# Side-chain swaps in a nanobody directed at a PqqD family protein

The target is a PqqD family protein from Emticicia.

Target sequence: MYAINENRILLTELGDEGILFDLQTNDYVSLNETLFKIMKGIEQGNNIDAIIEQLCNEFQVSEADCRADVNLALTELEAKTYIVKCVS

Starting nanobody, numbered sequentially rather than by an antibody scheme: QVQLVESGGGSVQAGGSLRLSCAASGYTEGIIVVAWFRQAPGKGDERVAVILRADGKTNYADSVKGRFTISQDNAKNTVYLQMNSLKPEDTALYYCASIDRDSDSGQFSNWGQGTQVTVSS

The two are predicted to dock like this:
Amino acid sequence: MYAINENRILLTELGDEGILFDLQTNDYVSLNETLFKIMKGIEQGNNIDAIIEQLCNEFQVSEADCRADVNLALTELEAKTYIVKCVS
Amino acid sequence: QVQLVESGGGSVQAGGSLRLSCAASGYTEGIIVVAWFRQAPGKGDERVAVILRADGKTNYADSVKGRFTISQDNAKNTVYLQMNSLKPEDTALYYCASIDRDSDSGQFSNWGQGTQVTVSS
Repeated sequence: MYAINENRILLTELGDEGILFDLQTNDYVSLNETLFKIMKGIEQGNNIDAIIEQLCNEFQVSEADCRADVNLALTELEAKTYIVKCVS
Repeated sequence: QVQLVESGGGSVQAGGSLRLSCAASGYTEGIIVVAWFRQAPGKGDERVAVILRADGKTNYADSVKGRFTISQDNAKNTVYLQMNSLKPEDTALYYCASIDRDSDSGQFSNWGQGTQVTVSS
């Protein structure tokens, strides 16, 4: 289970584009559509399996490929401290 | 281009209030982030508040949280900083800055000249 790191970023949508403001670096970062949907799902409290299901349905890709891509994205986001693991 | 002009600074006794204004002109449609910074004598710059234009999300420095409020009036292209319960350590040059959607670096690229706030005990 993950949560948005509210000490590091502010996540928002600007039109059809996802962006974040990085509170540490004082700049914004544009997010691609897939990455924004992952982060939005986390912000809404969805578990990772639910996020994968939604993305697989939307982009019509296999669950295995989608899961691999989502897990890679989660690793990168956690390394940047944009998300943190929750203790459940 | 975007120009930012601050107003509302001045002198006030500790415990008082001031409201700063950051008026934007020029191509204001592209502004996506506005922040207030301050520069106290002998100290580095501090971002005291930030607001995201699209949804109004905000963040505050710990030193001002609960006392300062950033807000926006997009019809007037103006961002405000309401400063309550002012302390002598709030004495600084206050200036606003903005990030544009078209910025290559995603960094603050428009900076105001600032307005002085002086809080006496």

Every structure and binding outcome described here is a computational prediction, not a measurement.

## 1. V50N+L52V+S103A

The starting nanobody is the first parent. In its CDR2, V50 rests against target F21 and L52 against target L10, T12 and F21, while S103 in CDR3 grazes target Y28. The mutant is a far poorer predicted binder. It cannot be placed reliably on the target. Loss of hydrophobic cover over F21 is a plausible cause, though the swaps cannot be judged separately.

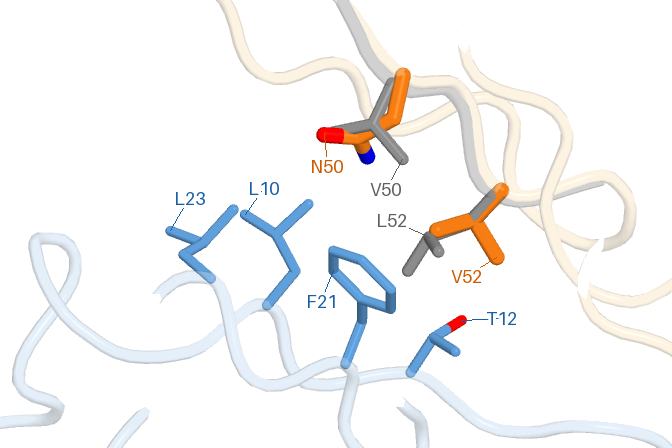
L52V+V50N overlaid on the parent's pose, with old side chains gray, new ones orange and target L10, T12, F21 and L23 blue. Dashes in these pictures mark polar contacts in a single prediction; some don't hold up in repeat predictions, and the text doesn't count them.

## 2. V33I

V33 in CDR1 lies against target F21. With isoleucine here, the nanobody is a comparable predicted binder. I33 keeps the contact, and binder R47 gains one with F21 as binder L52 loses its own, so the added methyl group seems only to redistribute the packing.

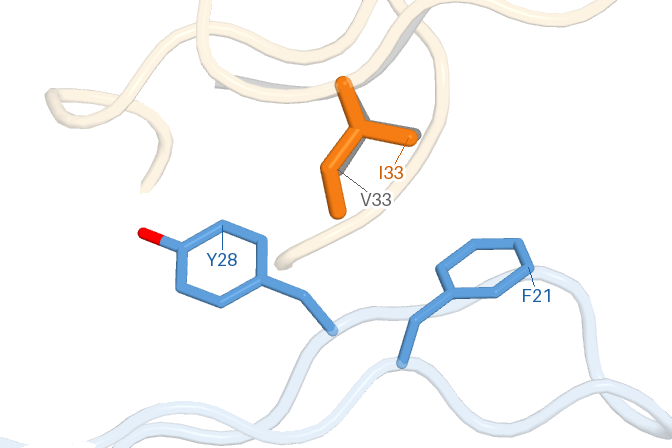
V33I beside target F21 and Y28.

## 3. Q107S

Q107 in CDR3 only brushes target N26 and D27. Shortening it to serine gives neither a better nor a poorer predicted binder. S107 hydrogen-bonds to D27, but binder I99 loses contact with that residue, which may offset the gain.

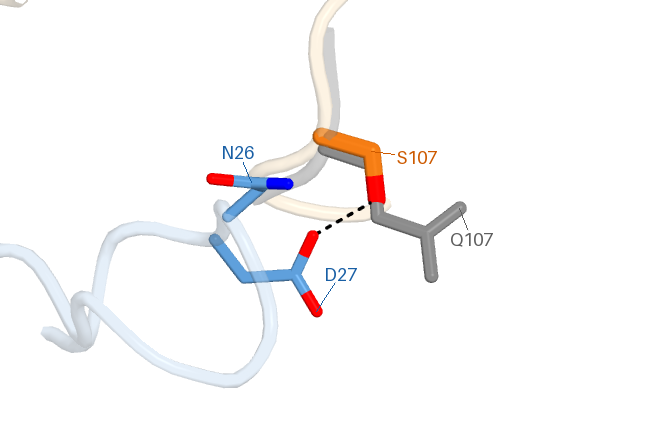
Q107S with target N26 and D27.

## 4. G106D

G106 in CDR3 shares a backbone-to-backbone hydrogen bond with target Y28. As a predicted binder, the mutant is level with the parent. D106 keeps the bond and adds packing against Y28, suggesting that there is room here for a side chain.

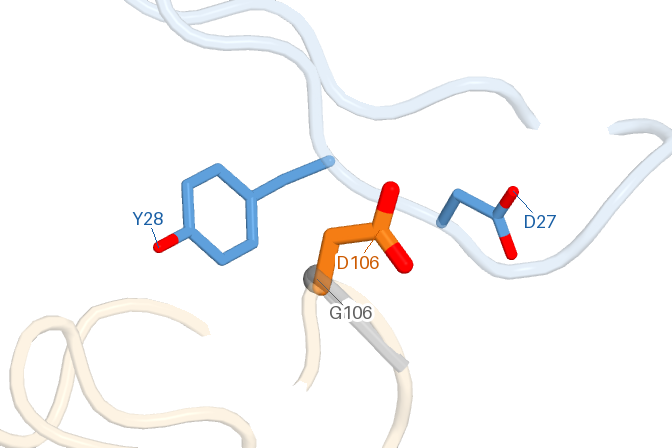
G106D next to target D27 and Y28.

## 5. L52P+G106L+F108M

Binder L52 contacts target L10, T12 and F21, while in CDR3 G106 bonds to target Y28 and F108 covers target F21 and N26. These swaps make a much poorer predicted binder. No dependable bound arrangement emerges. Proline may distort CDR2, and methionine lacks the flat packing face of phenylalanine, but no single swap can be blamed.

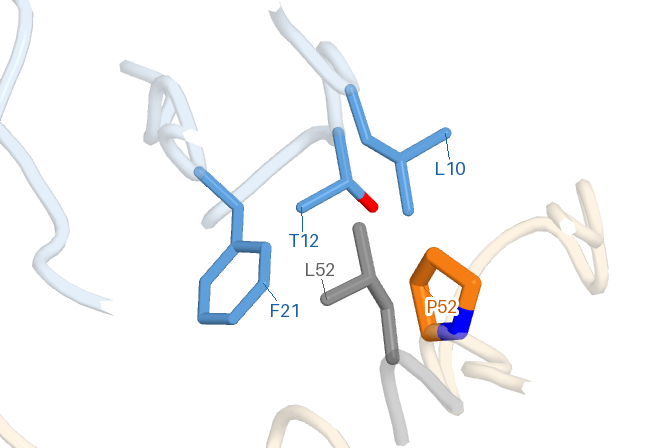
L52P with target L10, T12 and F21.

## 6. L52I+D55A+N59S

Within CDR2, L52 meets target L10, T12 and F21, D55 hydrogen-bonds to target T12, and N59 lies against target L10 and L23. The result is a far poorer predicted binder. I52 trades F21 for target I19, A55 loses the hydrogen bond, and S59 keeps the same partners. Binder I32 and R101 also leave target L14, so the cost may extend beyond CDR2.

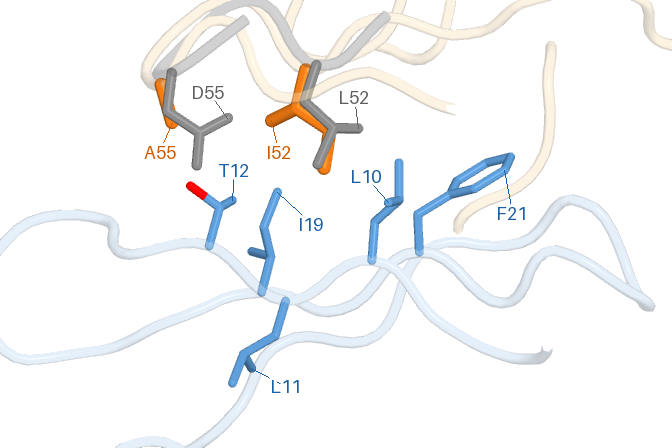
L52I+D55A among target L10, L11, T12, I19 and F21.

## 7. V33I+R101L+Q107S

Binder V33 contacts target F21, and binder Q107 grazes target N26 and D27. R101 in CDR3 leans on target L14 and bonds through its backbone to target Y28. This mutant is a better predicted binder and becomes the parent.

I33 stays on F21, L101 stays on L14, and S107 hydrogen-bonds to D27. The backbone bond to Y28 passes to binder D102, while binder I32, L52 and I99 lose contact with target L14, F21 and D27, respectively. Since V33I and Q107S are each neutral alone, the gain may come from an uncharged leucine beside hydrophobic L14, or from the combination.

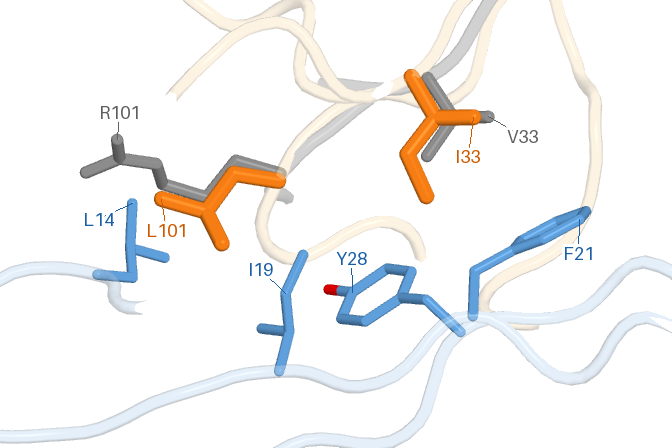
R101L+V33I with target L14, I19, F21 and Y28.

## 8. I33L

The new parent's I33 sits against target F21. Leucine yields an equivalent predicted binder and is not kept. L33 still meets F21, and new binder contacts with target N26 and Y28 may balance those lost by binder I32, V50 and D55. The position appears to accept several aliphatic shapes.

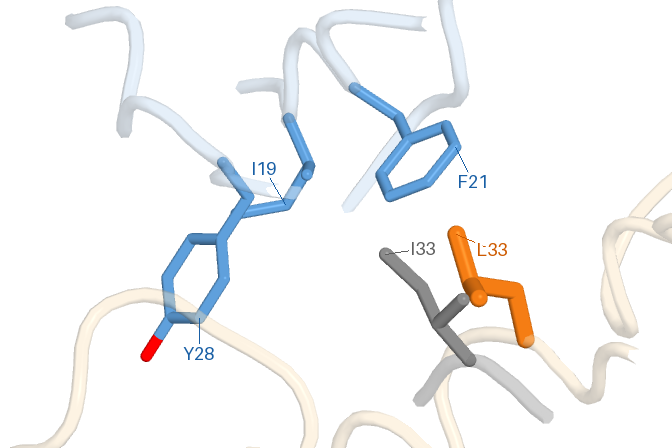
I33L near target I19, F21 and Y28.

## 9. I32V+L52R+N59I

I32 in CDR1 touches target Y28, while in CDR2 L52 touches target L10 and T12, and N59 target L10 and L23. The mutant is a poorer predicted binder. V32 leaves Y28, and I59 leaves L10. R52 keeps its packing and bonds to the backbone of target L11, but binder K57 loses its bond there and binder D55 its bond to T12. Arginine may be displacing its neighbours, although the other swaps could matter as much.

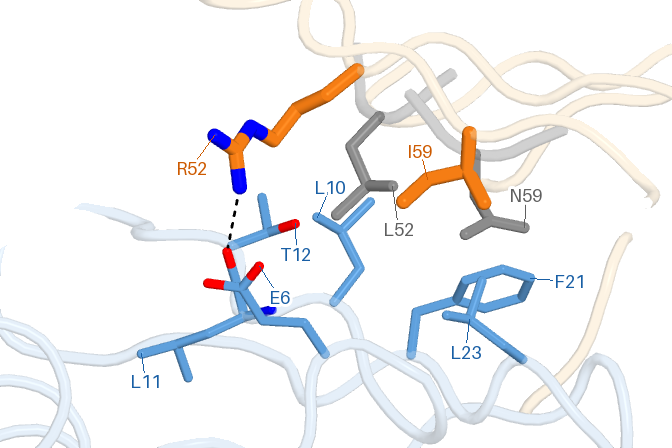
L52R+N59I with target E6, L10, L11, T12, F21 and L23.

## 10. G106T

Binder G106 holds target Y28 only through their backbone hydrogen bond. Threonine makes a better predicted binder, which is carried forward as the parent. T106 retains the bond and also rests against Y28, while binder D102 loses its bond to that residue. Aspartate makes similar contacts without benefit in the earlier parent, so threonine's advantage may lie in being uncharged and offering a methyl group.

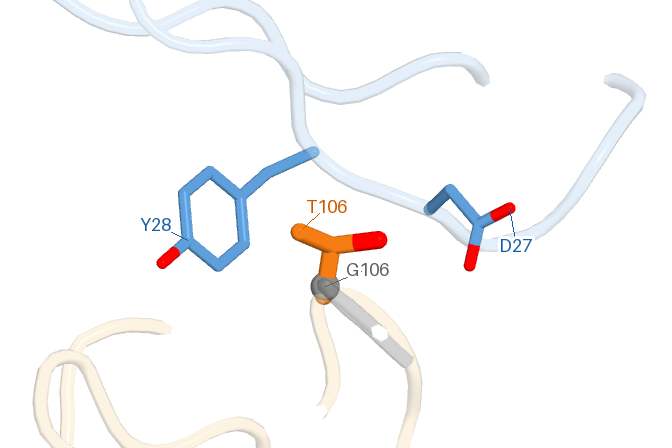
G106T beside target D27 and Y28.

## 11. I32A+I99Q+D100G

Target Y28 is in contact with binder I32 and I99 and, faintly, binder D100. I99, in CDR3, also reaches target F21. Together the swaps produce a much poorer predicted binder. A32 has no lasting contact, Q99 bonds to the backbone of target N26 instead of covering the rings, and G100 remains marginal. Binder S107 also loses its bond to target D27. A new polar bond seems unable to repay the lost hydrophobic packing.

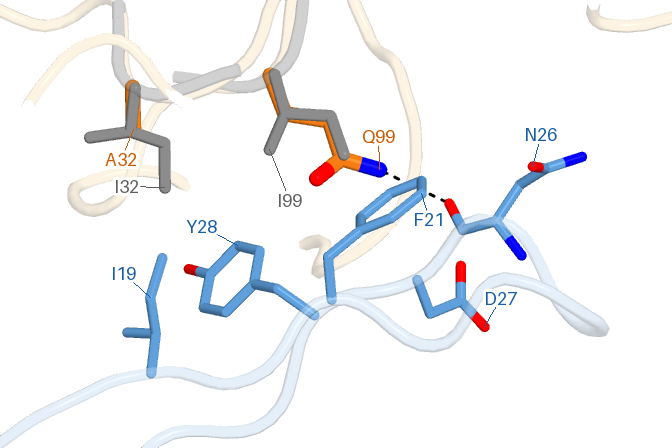
I99Q+I32A among target I19, F21, N26, D27 and Y28.

## 12. A54P

A54 in CDR2 skims target T12 and E13. The proline mutant is about as good a predicted binder as the parent, which is retained. P54 also brushes target L14, but these contacts are probably too light to matter.

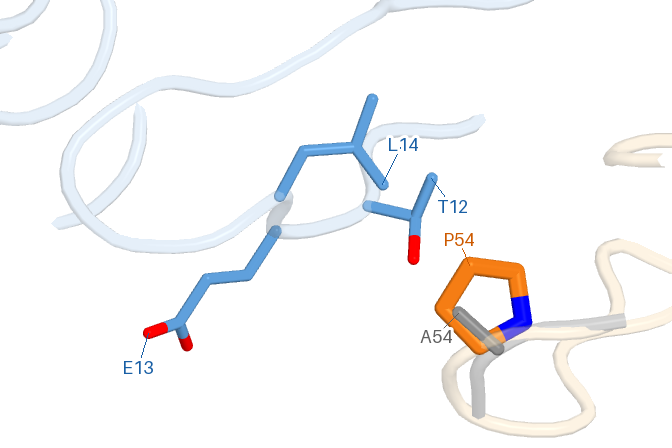
A54P alongside target T12, E13 and L14.

## 13. D100S+L101I+F108Q

In the current parent's CDR3, D100 grazes target Y28, L101 contacts target L14 and has a backbone bond to Y28, and F108 covers target F21 and N26. A far poorer predicted binder results. S100 and Q108 make no persistent contact, I101 only a faint one, and binder I32 and T106 both release Y28. Losing the aromatic ring may unseat the loop, though that swap is not isolated.

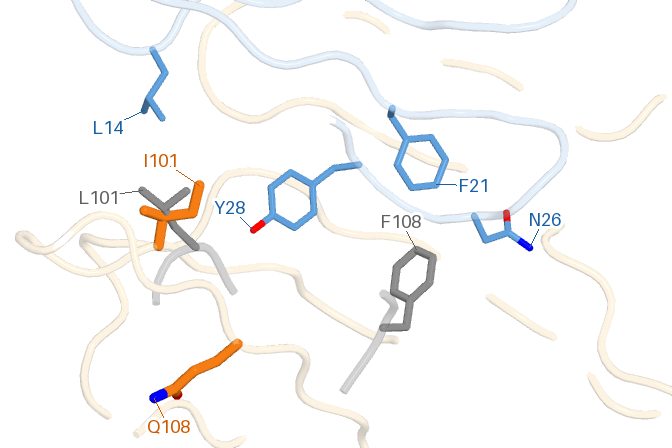
L101I+F108Q with target L14, F21, N26 and Y28.

## 14. L52F

Binder L52 lies over target L10 and T12. With phenylalanine, the nanobody is a poorer predicted binder. F52 keeps those partners and adds target L11 and F21, so the contacts do not explain the decline. The rigid ring may be too bulky for the site.

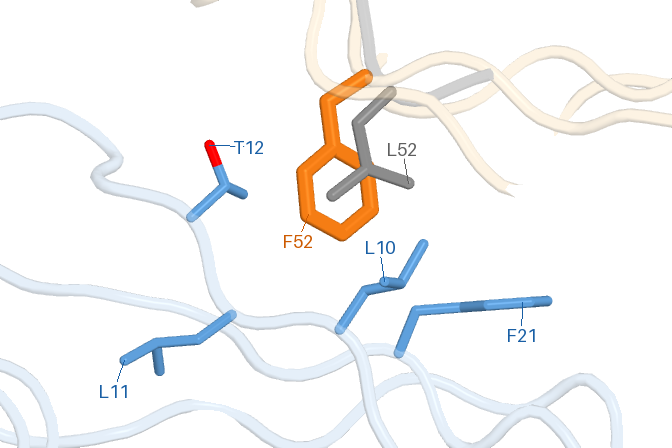
L52F near target L10, L11, T12 and F21.

## 15. L101R

This swap restores the original arginine in place of binder L101, which contacts target L14 and bonds through its backbone to target Y28. The mutant is a similar predicted binder, and the parent keeps leucine. R101 still reaches L14, although its bond to Y28 and that of binder S107 to target D27 are absent. Leucine thus seems dispensable here, which cautions against crediting it alone for mutant 7.

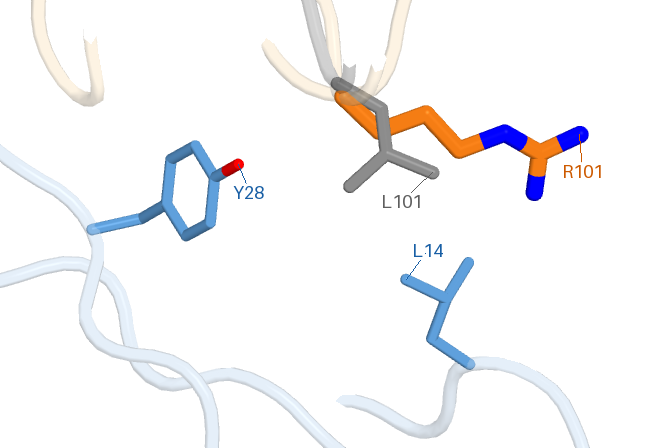
L101R with target L14 and Y28.

## 16. I33V+V50I+I99L

Binder I33, V50 and I99 surround target F21, with I99 also touching target Y28. The mutant is a poorer predicted binder. Each new side chain keeps the same partners, while binder I32 gains target I19 and binder S107 loses its bond to target D27. That bond is lost harmlessly in mutant 15, so a less exact fit around F21 is the likelier cause.

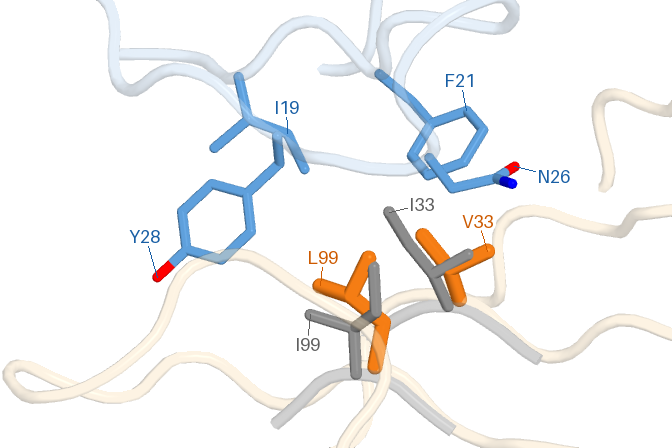
I99L+I33V among target I19, F21, N26 and Y28.

## 17. G30S+A54P+S105T

G30 in CDR1 has no regular target contact, A54 in CDR2 skims target T12 and E13, and S105 in CDR3 grazes target Y28. The mutant roughly matches the parent as a predicted binder and is not adopted. S30 and T105 stay peripheral, while P54 settles against target T12 and L14. Extra contact at this edge appears to add little.

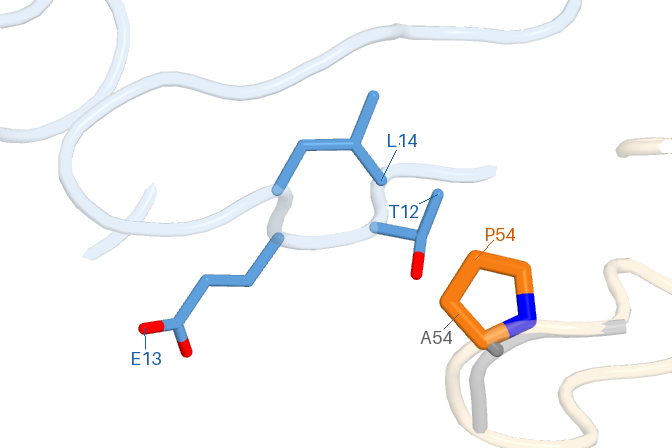
A54P with target T12, E13 and L14.

## 18. I33Y+T106R+F108S

Binder I33 contacts target F21, binder T106 bonds to and leans on target Y28, and binder F108 covers target F21 and N26. This combination is a far poorer predicted binder. Y33 keeps F21 and bonds to the backbone of N26, but R106 and S108 lose stable contact, and binder S107 releases target D27. Detachment of this stretch of CDR3 probably outweighs the new bond.

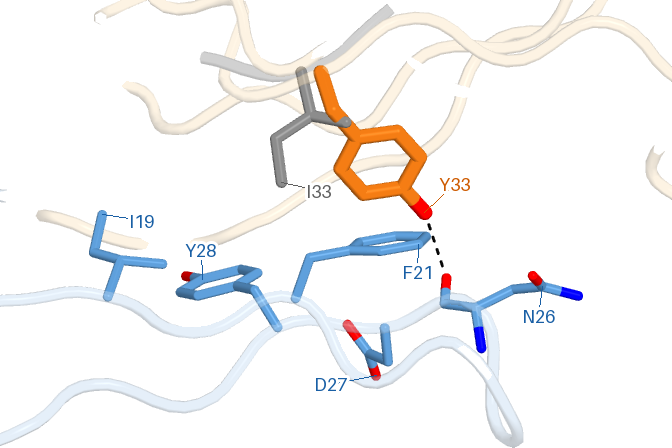
I33Y beside target I19, F21, N26, D27 and Y28.

## What the target asks of a binder

The best design is mutant 10, which carries V33I+R101L+G106T+Q107S. It is a far better predicted binder than the starting nanobody, and its interface is modelled with confidence.

Final sequence: QVQLVESGGGSVQAGGSLRLSCAASGYTEGIIIVAWFRQAPGKGDERVAVILRADGKTNYADSVKGRFTISQDNAKNTVYLQMNSLKPEDTALYYCASIDLDSDSTSFSNWGQGTQVTVSS

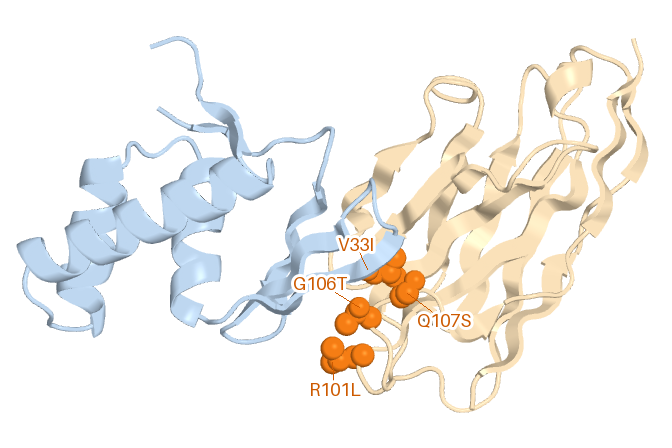
The final complex, with the target pale blue, the binder pale orange and the side chains that differ from the start as orange spheres.

The predictions favor closely fitted hydrophobic cover for target F21 and Y28, supplied by aliphatic side chains at binder positions 32, 33, 50 and 99 and phenylalanine at 108. At binder position 106 they favor threonine, a small uncharged residue that adds packing while preserving the backbone bond, and the only swap to help on its own. Position 33 accepts valine, isoleucine or leucine, and position 101 reaches target L14 with either leucine or arginine. Around this core, the best design retains hydrogen bonds from framework R47 to target L23 and N26, from binder D55 to target T12 and from binder S107 to target N26 and D27, plus a salt bridge from binder K57 to target E43.

The predictions also favor keeping leucine at binder position 52, over target L10 and T12. Every mutant that replaces binder L52, I99 or F108 is a poorer predicted binder, although only L52F is tested alone. They argue against extra bulk at 52, against small or polar replacements for the hydrophobic residues around the target's rings, and against assuming that added contacts mean a better fit.